The starting design was a helical minibinder of 77 residues, modelled against a FliG C-terminal domain-containing protein from Candidatus Woesebacteria. All structures and binding effects described here came from computation, not measurement.

Target sequence: MNGDSKKVKFEDLDLFSLLRLEHLSPEKKAERIAEIQAIVMNNFFLDDLAKLLSEEDMKKFDNLAKDPAKSGELEEFLRSKVPELDRIIFEKMLTAKREIVRQNIKTRLDINEKESGDRDVQTNKQRMDALAQEKEKLEKILSSIETDDWETASNLIVTL

Starting binder: MLTKREKRLKNLQGAISDWQKIYVAMFEVLLTGGSLDSLKKGKTRKELRKEILKELKKLAKTNPVIRAAYEKFKKSF

A model of the two together, with the target as the first chain:
Amino acid sequence: MNGDSKKVKFEDLDLFSLLRLEHLSPEKKAERIAEIQAIVMNNFFLDDLAKLLSEEDMKKFDNLAKDPAKSGELEEFLRSKVPELDRIIFEKMLTAKREIVRQNIKTRLDINEKESGDRDVQTNKQRMDALAQEKEKLEKILSSIETDDWETASNLIVTL
Amino acid sequence: MLTKREKRLKNLQGAISDWQKIYVAMFEVLLTGGSLDSLKKGKTRKELRKEILKELKKLAKTNPVIRAAYEKFKKSF
């Protein structure tokens, strides 16, 4: 309890805490980070860049990309043609972080719904009551994410 | 047989490895909750590197994943 931080900003939250993976080894966390980075950077260069460059510039990019020795030339070319390059990539990374958390909650909901439909589970009142309570929490988390209320979302996520 | 997309990806893996290290560090700071407000103002590569190192160093005190990233990023430049 302190007055220094009255609102929770999503960019300030630890992804691994939001996924309830805070106990992973540093090596496993680094593996996951590398996977996320590869997805974001590959999507940017393969899909988004074509929307930012002319057809002529895209051909030049492709030619420069064929030669690893020209990595510095490629960077200078991109920065000259896309002045906001760093900011654009920053926003793509932040979007990816948000989507990873959102999809994790949706996956937990999918699993809960599949278990609730199992005939053996349906005959167990205690198990069905627990699944219903979990579903209500997950739906509240998802709703909070969709309205950008990360204070509510993060407070509920830590109880998973 | 590789598709056009797969061929482009293969070329990119070799061509961009050196200069994308600043984005690796940036993403690690974003994932662990560092502040990057200065990155939204279109700074030069040197200015961005300086700000990212500052945030990584601050977060590295309590986060082993960030500590490892900070040491790699620092040594790469």
């Amino acid at each position: 309890m302190n007055g220094d931080s009255k609102k929770v900003k999503f960019e300030d939250l630890d992804l691994f805490s939001l996924l309830r993976l805070e106990h992973l080894s540093p090596e496993k966390k680094a593996e996951r980070i590398a996977e996320i980075q590869a997805i974001v950077m590959n999507n940017f260069f393969l899909d988004d860049l074509a929307k930012l460059l002319s057809e002529e510039d895209m051909k030049k990019f492709d030619n420069l990309a064929k030669d690893p020795a020209k990595s510095g030339e490629l960077e200078e070319f991109l920065r000259s043609k896309v002045p906001e390059l760093d900011r654009i990539i920053f926003e793509k990374m932040l979007t990816a972080k948000r989507e990873i958390v959102r999809q994790n909650i949706k996956t937990r909901l999918d699993i809960n719904e599949k278990e609730s439909g199992d005939r053996d589970v349906q005959t167990n009142k205690q198990r069905m009551d627990a699944l219903a309570q979990e579903k209500e929490k997950l739906e509240k988390i998802l709703s909070s994410i969709e309205t950008d209320d990360w204070e509510t979302a993060s407070n509920l996520i830590v109880t998973l | 047989m590789l598709t056009k997309r797969e061929k482009r990806l293969k070329n990119l893996q070799g061509a961009i490895s050196d200069w994308q290290k600043i984005y690796v560090a940036m993403f690690e700071v974003l994932l662990t909750g560092g502040s990057l407000d200065s990155l939204k103002k279109g700074k030069t590569r040197k200015e961005l590197r300086k700000e990212i190192l500052k945030e990584l160093k601050k977060l590295a005190k309590t986060n082993p994943v960030i500590r490892a990233a900070y040491e790699k990023f620092k040594k790469s430049f």

The binder's first helix lay across target Phe45, Leu46 and Phe61, with binder Arg5 and Arg8 forming salt bridges to target Asp47 and Asp62. Its second helix ran along a largely hydrophobic surface, from target Phe45 past Met41, Phe90 and Met93 to Ile33. Later helices added contacts around the edges.

## Variant 1

In p.Arg5Lys/p.Leu39Arg, the outgoing arginine had touched target Leu46 and Asp47, and the leucine had rested on target Phe90. The pair was predicted to weaken binding. No reliable pose emerged, so contacts could not show which replacement mattered.

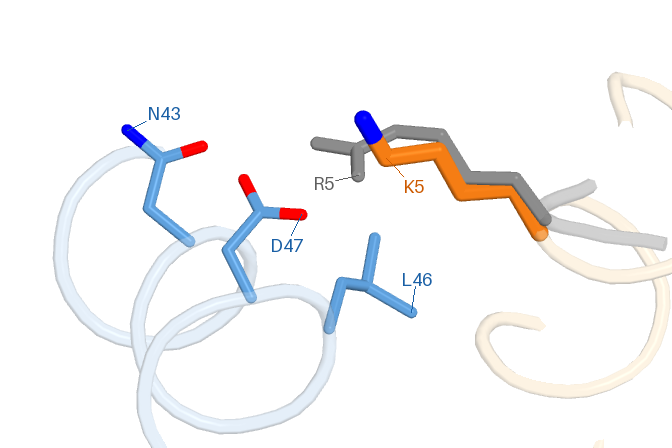
p.Arg5Lys near target Asn43, Leu46 and Asp47, with the old side chain gray, the new one orange and target residues blue. Each close-up shows one of several predicted models, with close polar atoms joined by dashes; only those that persist from model to model count as bonds in the text.

## Variant 2

Next came p.Ala15Leu/p.Glu28Gln/p.Leu36Val, whose original residues had met target Ala65 and Ser71, Ile33, and Phe90, respectively. The calculation disfavored the combination. The complex was again too uncertain to interpret, and the starting design remained the running best.

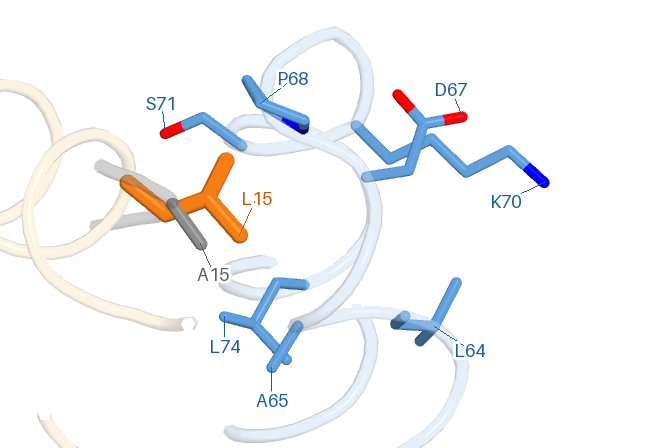
p.Ala15Leu beside target Ala65, Ser71 and Leu74.

## Variant 3

Before p.Leu9Met/p.Asn11Gln/p.Trp19Leu, binder Leu9 had contacted target Asn42 and Leu46, Asn11 had touched target Lys66, and Trp19 had lain against target Phe45, Ser71, Glu75 and Leu78. Computed binding went up, and this became the running best.

The methionine kept the same partners, the glutamine grazed target Ala65, and the new leucine retained target Phe45 and Glu75. Binder Ser17 and Asp18 gained hydrogen bonds to target Ser71. Removing the bulky indole may have let this stretch settle, though no replacement was tested alone.

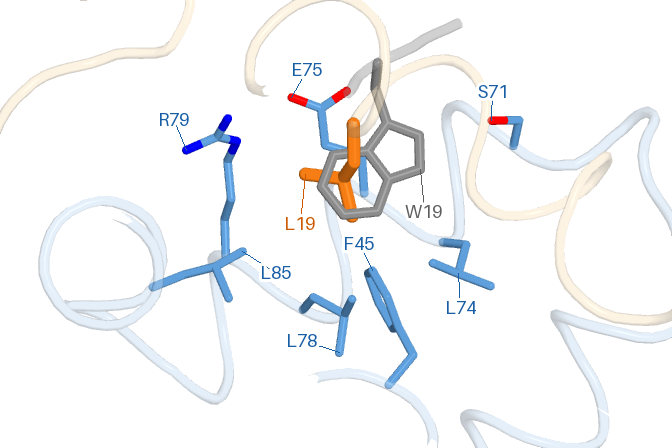
p.Trp19Leu among target Phe45, Ser71, Glu75 and Leu78.

## Variant 4

p.Ala15Val enlarged a residue that sat against target Ala65 and hydrogen-bonded through its backbone to target Ser71. This was expected to hurt, and it was not kept. Valine reached target Leu74, but the hydrogen bonds from binder residues 15, 17 and 18 to target Ser71 disappeared. A larger side chain probably held the backbone away, which would also fit the earlier leucine here.

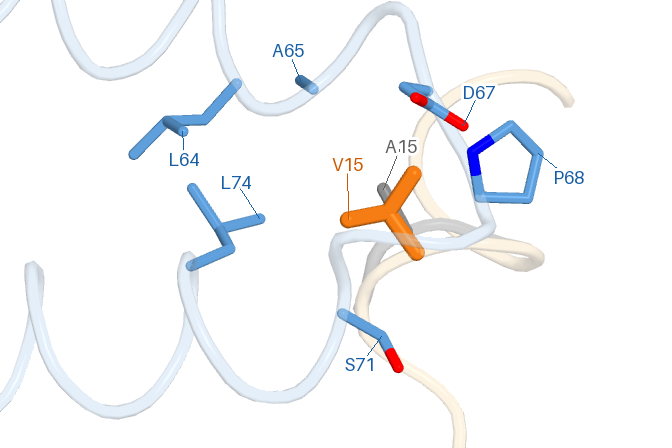
p.Ala15Val near target Ala65, Ser71 and Leu74.

## Variant 5

p.Phe27Leu removed a ring that had contacted target Gln37, Val40, Met41, Ile89 and Met93. The replacement was predicted to be beneficial and was carried forward.

Leucine kept target Gln37, Val40 and Met93 and added Ile36. Meanwhile, binder Gln20 reached target Met41, Tyr23 reached target Met93, and Leu19 reached target Leu85. The smaller hydrophobe apparently let its neighbors on the helix fit more closely.

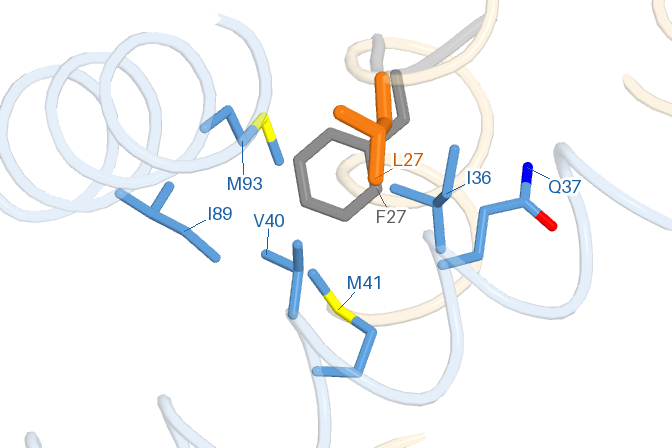
p.Phe27Leu among target Ile36, Gln37, Val40 and Met93.

## Variant 6

p.Ile16Leu/p.Gly42Ala altered two binder loop residues: the isoleucine had touched target Phe45, while the glycine had no lasting partner. The calculation favored the pair, making it the running best.

Leucine nestled among target Phe45, Phe61, Leu74 and Leu78, although some hydrogen bonding to target Ser71 was lost. Branching farther from the backbone plausibly suited this hydrophobic pocket. The alanine stayed off the target, but an effect on the binder's fold could not be excluded.

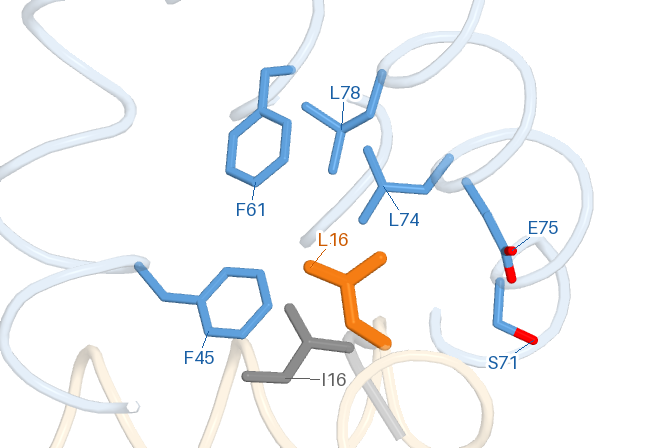
p.Ile16Leu with target Phe45, Phe61, Leu74 and Leu78.

## Variant 7

For p.Gln20Phe/p.Leu36Thr, the old glutamine had leaned on target Met41 and the leucine on target Phe90. Together the replacements were predicted to strengthen binding, and both joined the running best.

Phenylalanine spanned target Met41 and Phe45, while threonine kept target Phe90. Binder Glu28 also gained a hydrogen bond to target Gln37. Covering a nonpolar patch with a ring was a plausible benefit, but the two contributions were not separated.

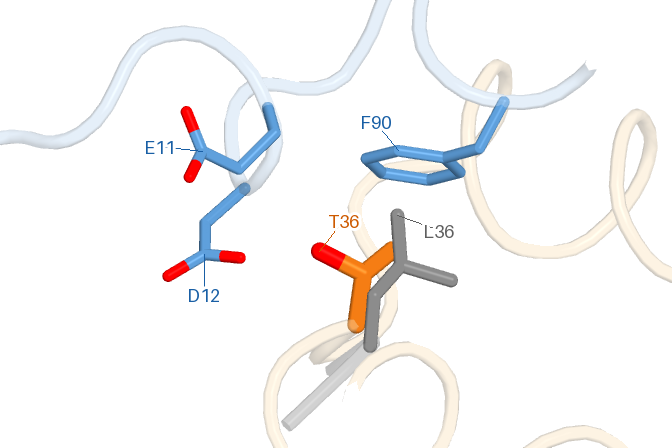
p.Leu36Thr near target Glu11, Asp12 and Phe90.

## Variant 8

p.Thr32Arg put a long, charged side chain where threonine had only brushed target Asp14 and Ile33. Computed binding was essentially unchanged, so the running best stood. Arginine lay on target Ile33 without forming a salt bridge, and binder Glu28 lost its hydrogen bond to target Gln37. Small gains and losses may have cancelled.

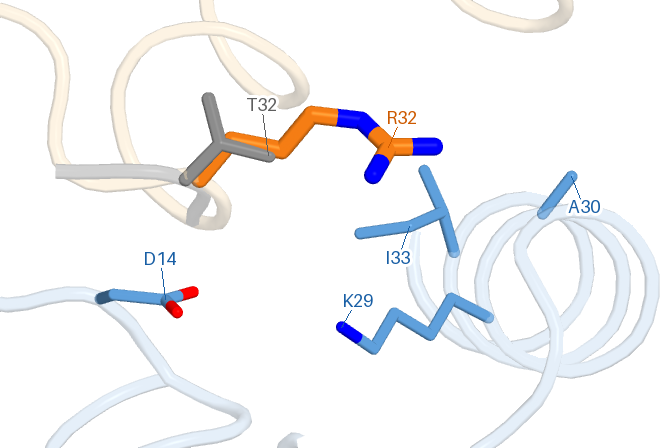
p.Thr32Arg near target Asp14, Lys29, Ala30 and Ile33.

## Variant 9

p.Arg45Ala shortened a binder residue that had formed a salt bridge with target Glu75. It was predicted to be neutral and was not adopted. Alanine scarcely reached target Glu75 or Arg79. The bridge seemingly contributed little, perhaps because the nearby positive charge of target Arg79 offset the attraction.

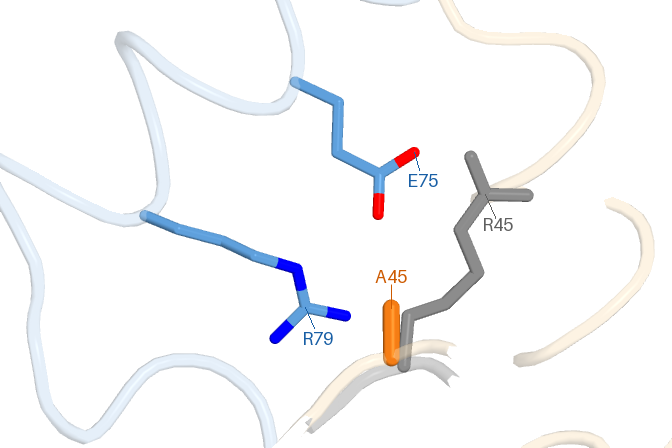
p.Arg45Ala opposite target Glu75 and Arg79.

## Variant 10

In p.Lys40Leu/p.Pro64Met, the lysine had paired with target Glu11 and touched Phe90, and the proline had met target Pro26. The calculation neither favored nor disfavored the change, which was set aside. Leucine gave up the salt bridge, kept target Phe90 and gained packing and a backbone hydrogen bond with target Arg87. Methionine still touched target Pro26. This looked like an even trade.

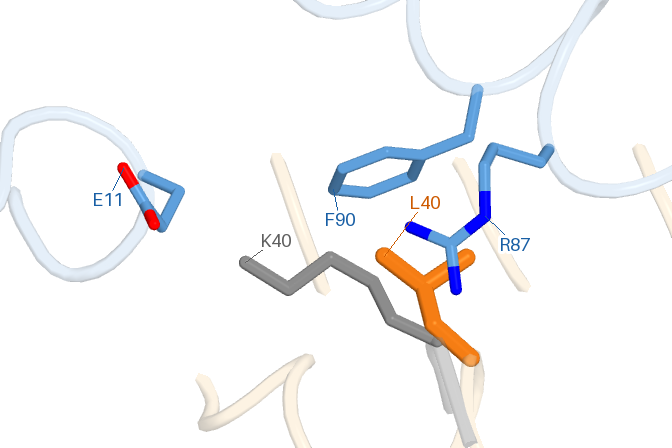
p.Lys40Leu near target Glu11, Arg87 and Phe90.

## Variant 11

p.Met26Thr/p.Glu28Pro replaced a methionine lying on target Phe90 and Met93 and the glutamate bonded to target Gln37. Computed binding fell sharply.

Threonine hardly reached target Phe90, and proline touched target Ile33 instead of Gln37. Binder Tyr23 lost target Phe45 and Met93, and Leu27 lost target Val40. Reduced hydrophobic coverage, a proline distorting the main interface helix, or both could have been responsible.

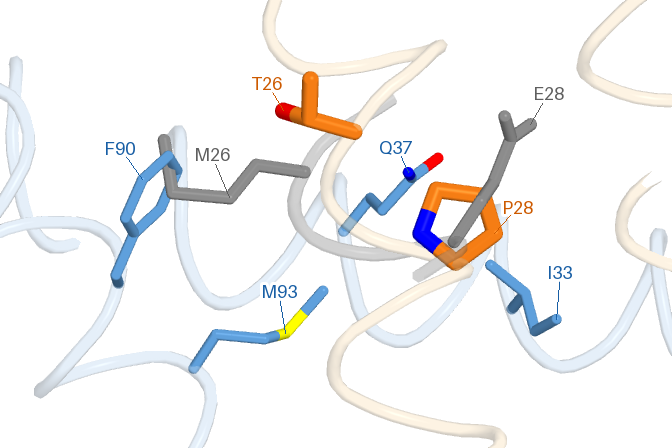
p.Met26Thr and p.Glu28Pro with target Ile33, Gln37, Phe90 and Met93.

## Variant 12

Going into p.Leu16Asn/p.Glu28Gln, the leucine had been contacting target Phe45, Phe61, Leu74 and Glu75, and the glutamate target Gln37. The pair was predicted to be deleterious. Asparagine made no consistent contact, while glutamine exchanged the hydrogen bond for packing on target Ile33. Vacating the hydrophobic pocket was the likelier cost, since variant 8 had lost that same hydrogen bond without a predicted penalty.

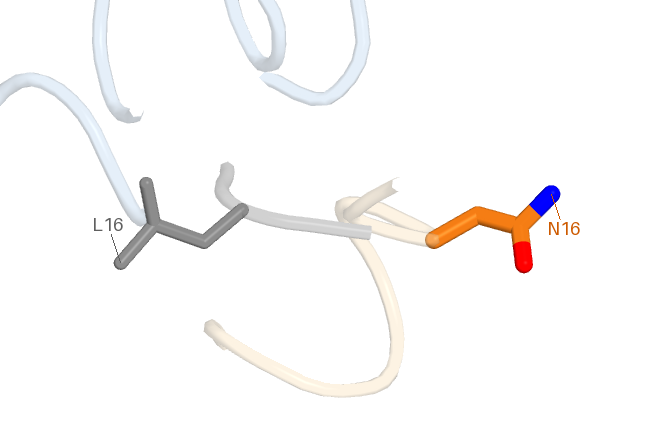
p.Leu16Asn, with the old binder laid onto the new pose and no target residue near enough to draw.

## Variant 13

p.Leu27Ser/p.Leu30Ile changed two binder leucines. The first had touched target Gln37, Val40 and Met93. The second had contacted target Glu11, Phe90, Met93, Leu94 and Lys97, also bonding to that lysine through its backbone. Computed binding held about level, and neither replacement was retained.

Serine hydrogen-bonded to target Gln37 and still touched Met93. Isoleucine preserved most of the packing and the backbone bond. The new polar contact may have compensated for lost hydrophobic surface.

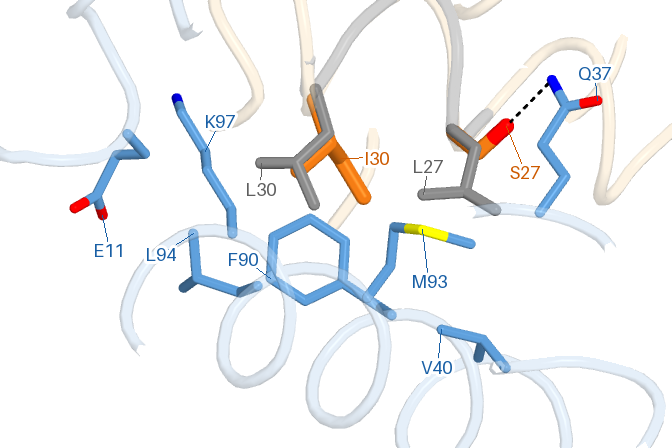
p.Leu27Ser and p.Leu30Ile with target Gln37, Phe90, Met93 and Lys97.

## Variant 14

With p.Tyr23Trp/p.Leu31Arg, out went a tyrosine that had hydrogen-bonded to target Asp86 and touched Met41, Phe45, Ile89 and Met93. The leucine had met target Ile33, Ile36 and Lys97, with a backbone bond to target Leu15. The combination was expected to hurt.

Tryptophan kept the hydrogen bond but traded target Met93 for Leu85. Arginine gained a salt bridge to target Asp14 while leaving Ile36 and Lys97. Binder Met26 and Leu27 also lost contacts, suggesting that one or both larger residues had disturbed the helix's fit.

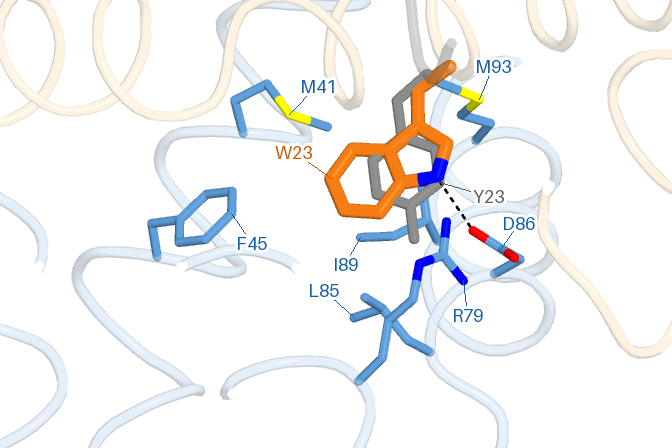
p.Tyr23Trp among target Met41, Phe45, Asp86 and Ile89.

## Variant 15

p.Leu30Val/p.Gly33Asp combined shortening the leucine beside target Phe90, Met93 and Leu94 with replacing a loop glycine that skimmed target Asp12, Leu13 and Asp14. The predicted effect was neutral, leaving the running best in place. Valine kept target Phe90, Met93 and the backbone bond to Lys97, which apparently sufficed. Aspartate touched target Asp14 with no evident cost from the like charges.

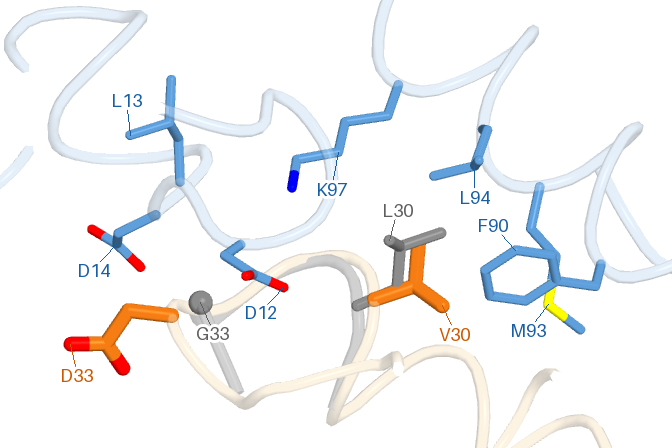
p.Leu30Val and p.Gly33Asp near target Asp14, Phe90, Met93 and Lys97.

## Variant 16

Before p.Thr32Arg/p.Ser35Arg, the threonine had lightly touched target Asp14 and Ile33, and the serine target Asp12. The pair was expected neither to help nor to hurt and was dropped. Binder Arg32 again lay on target Ile33, while Arg35 only grazed target Asp12. Neither formed a salt bridge, suggesting that merely adding positive charge near these acids achieved little.

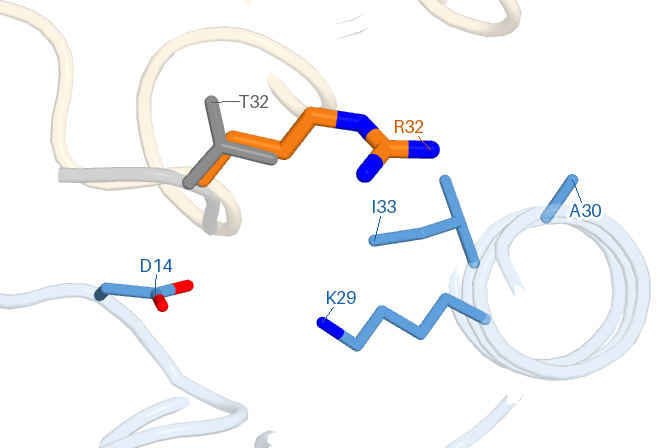
p.Thr32Arg beside target Asp14 and Ile33.

## Variant 17

p.Val24Ala/p.Leu30Phe altered a valine that had packed and backbone-bonded against target Gln37, along with the leucine at target Phe90 and Met93. Computed binding went down.

Alanine nearly lost touch with target Gln37. Phenylalanine kept all the leucine's partners, yet binder Tyr23 lost target Phe45 and Met93, and Leu27 lost target Val40. The ring may have shifted the helix, or the alanine may have removed needed support.

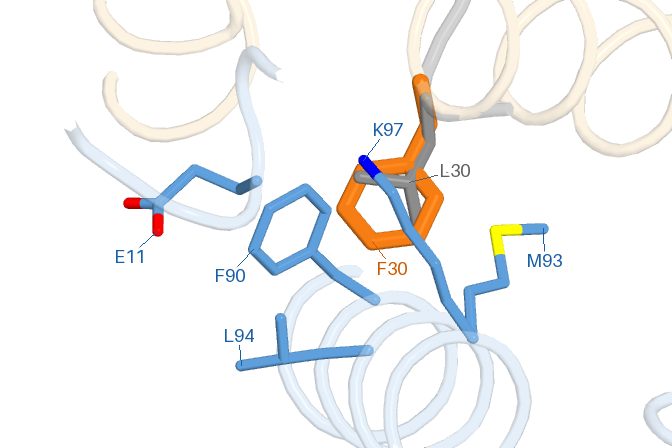
p.Leu30Phe among target Phe90, Met93, Leu94 and Lys97.

## Variant 18

In p.Arg8Asn/p.Met9Ser/p.Leu30Trp, the arginine had met target Asp62 and Leu46, the methionine target Met41, Asn42 and Leu46, and the leucine the patch around target Met93. The calculation strongly disfavored this variant and gave no trustworthy pose. Stripping the first helix's contacts and crowding binder position 30 were both possible causes.

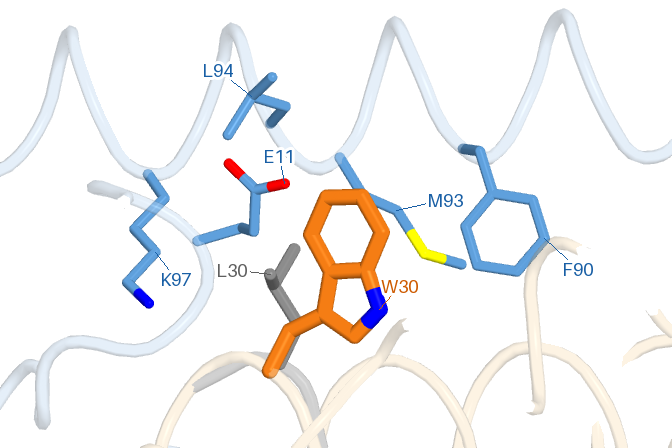
p.Leu30Trp with target Phe90, Met93, Leu94 and Lys97.

## Variant 19

p.Arg5Lys/p.Tyr23Glu/p.Leu48Trp replaced the arginine paired with target Asp47, the tyrosine bonded to target Asp86 amid hydrophobic neighbors, and a leucine that also touched Asp86. It was predicted to weaken binding greatly.

Lysine preserved the salt bridge, and tryptophan spread over target Asp86, Arg87 and Phe90. Glutamate paired with target Arg79 but sat close to the negative Asp86, and of the tyrosine's hydrophobic partners it kept only Ile89. Repulsion and lost packing made it the likeliest cause, though it was not tested alone.

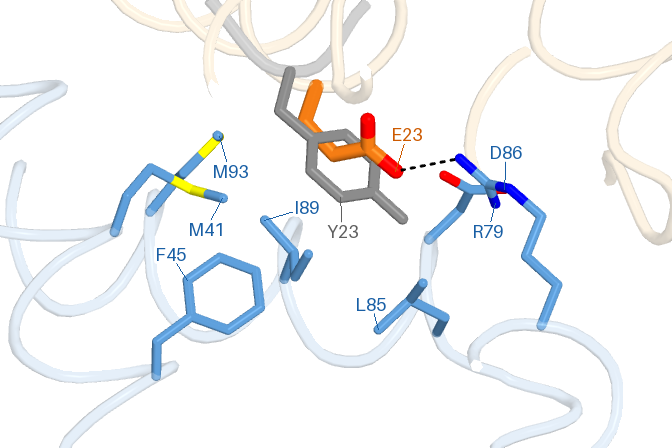
p.Tyr23Glu near target Arg79, Asp86 and Ile89.

## The resulting design

Variant 7 was the overall best, with a confidently modelled interface and far stronger predicted binding than the start. It carried p.Leu9Met/p.Asn11Gln/p.Ile16Leu/p.Trp19Leu/p.Gln20Phe/p.Phe27Leu/p.Leu36Thr/p.Gly42Ala.

Final binder: MLTKREKRMKQLQGALSDLFKIYVAMLEVLLTGGSTDSLKKAKTRKELRKEILKELKKLAKTNPVIRAAYEKFKKSF

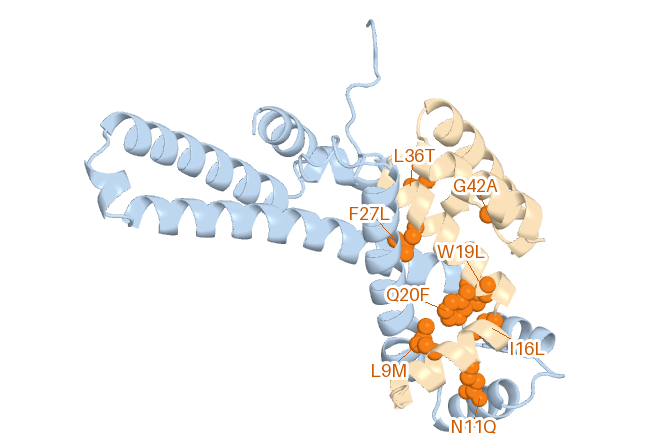
The final complex, with the target pale blue, the binder pale orange and side chains differing from the start as orange spheres.

The predictions favored well-fitted hydrophobic residues along the binder's second helix and the loop before it. That meant leucines at binder positions 16 and 19 and phenylalanine at 20 around target Phe45, with Tyr23 combining ring packing and a hydrogen bond to target Asp86. Binder Met26, Leu27, Leu30 and Leu31 covered the surface around target Phe90, Met93 and Ile36. Leucine was preferred to phenylalanine at 27, and position 30 tolerated isoleucine or valine in combinations. Binder Arg5, Arg8 and Met9 held the other end at target Leu46, Asp47 and Asp62, although their individual value was untested.

The calculations argued against enlarging binder Ala15. With less certainty, because other replacements came along, they also disfavored a polar residue at 16, glutamate or tryptophan at 23, a short side chain at 26, proline at 28, arginine at 31 and aromatic bulk at 30. Peripheral charge changes made little predicted difference, so the fit of the hydrophobic core appeared to matter most.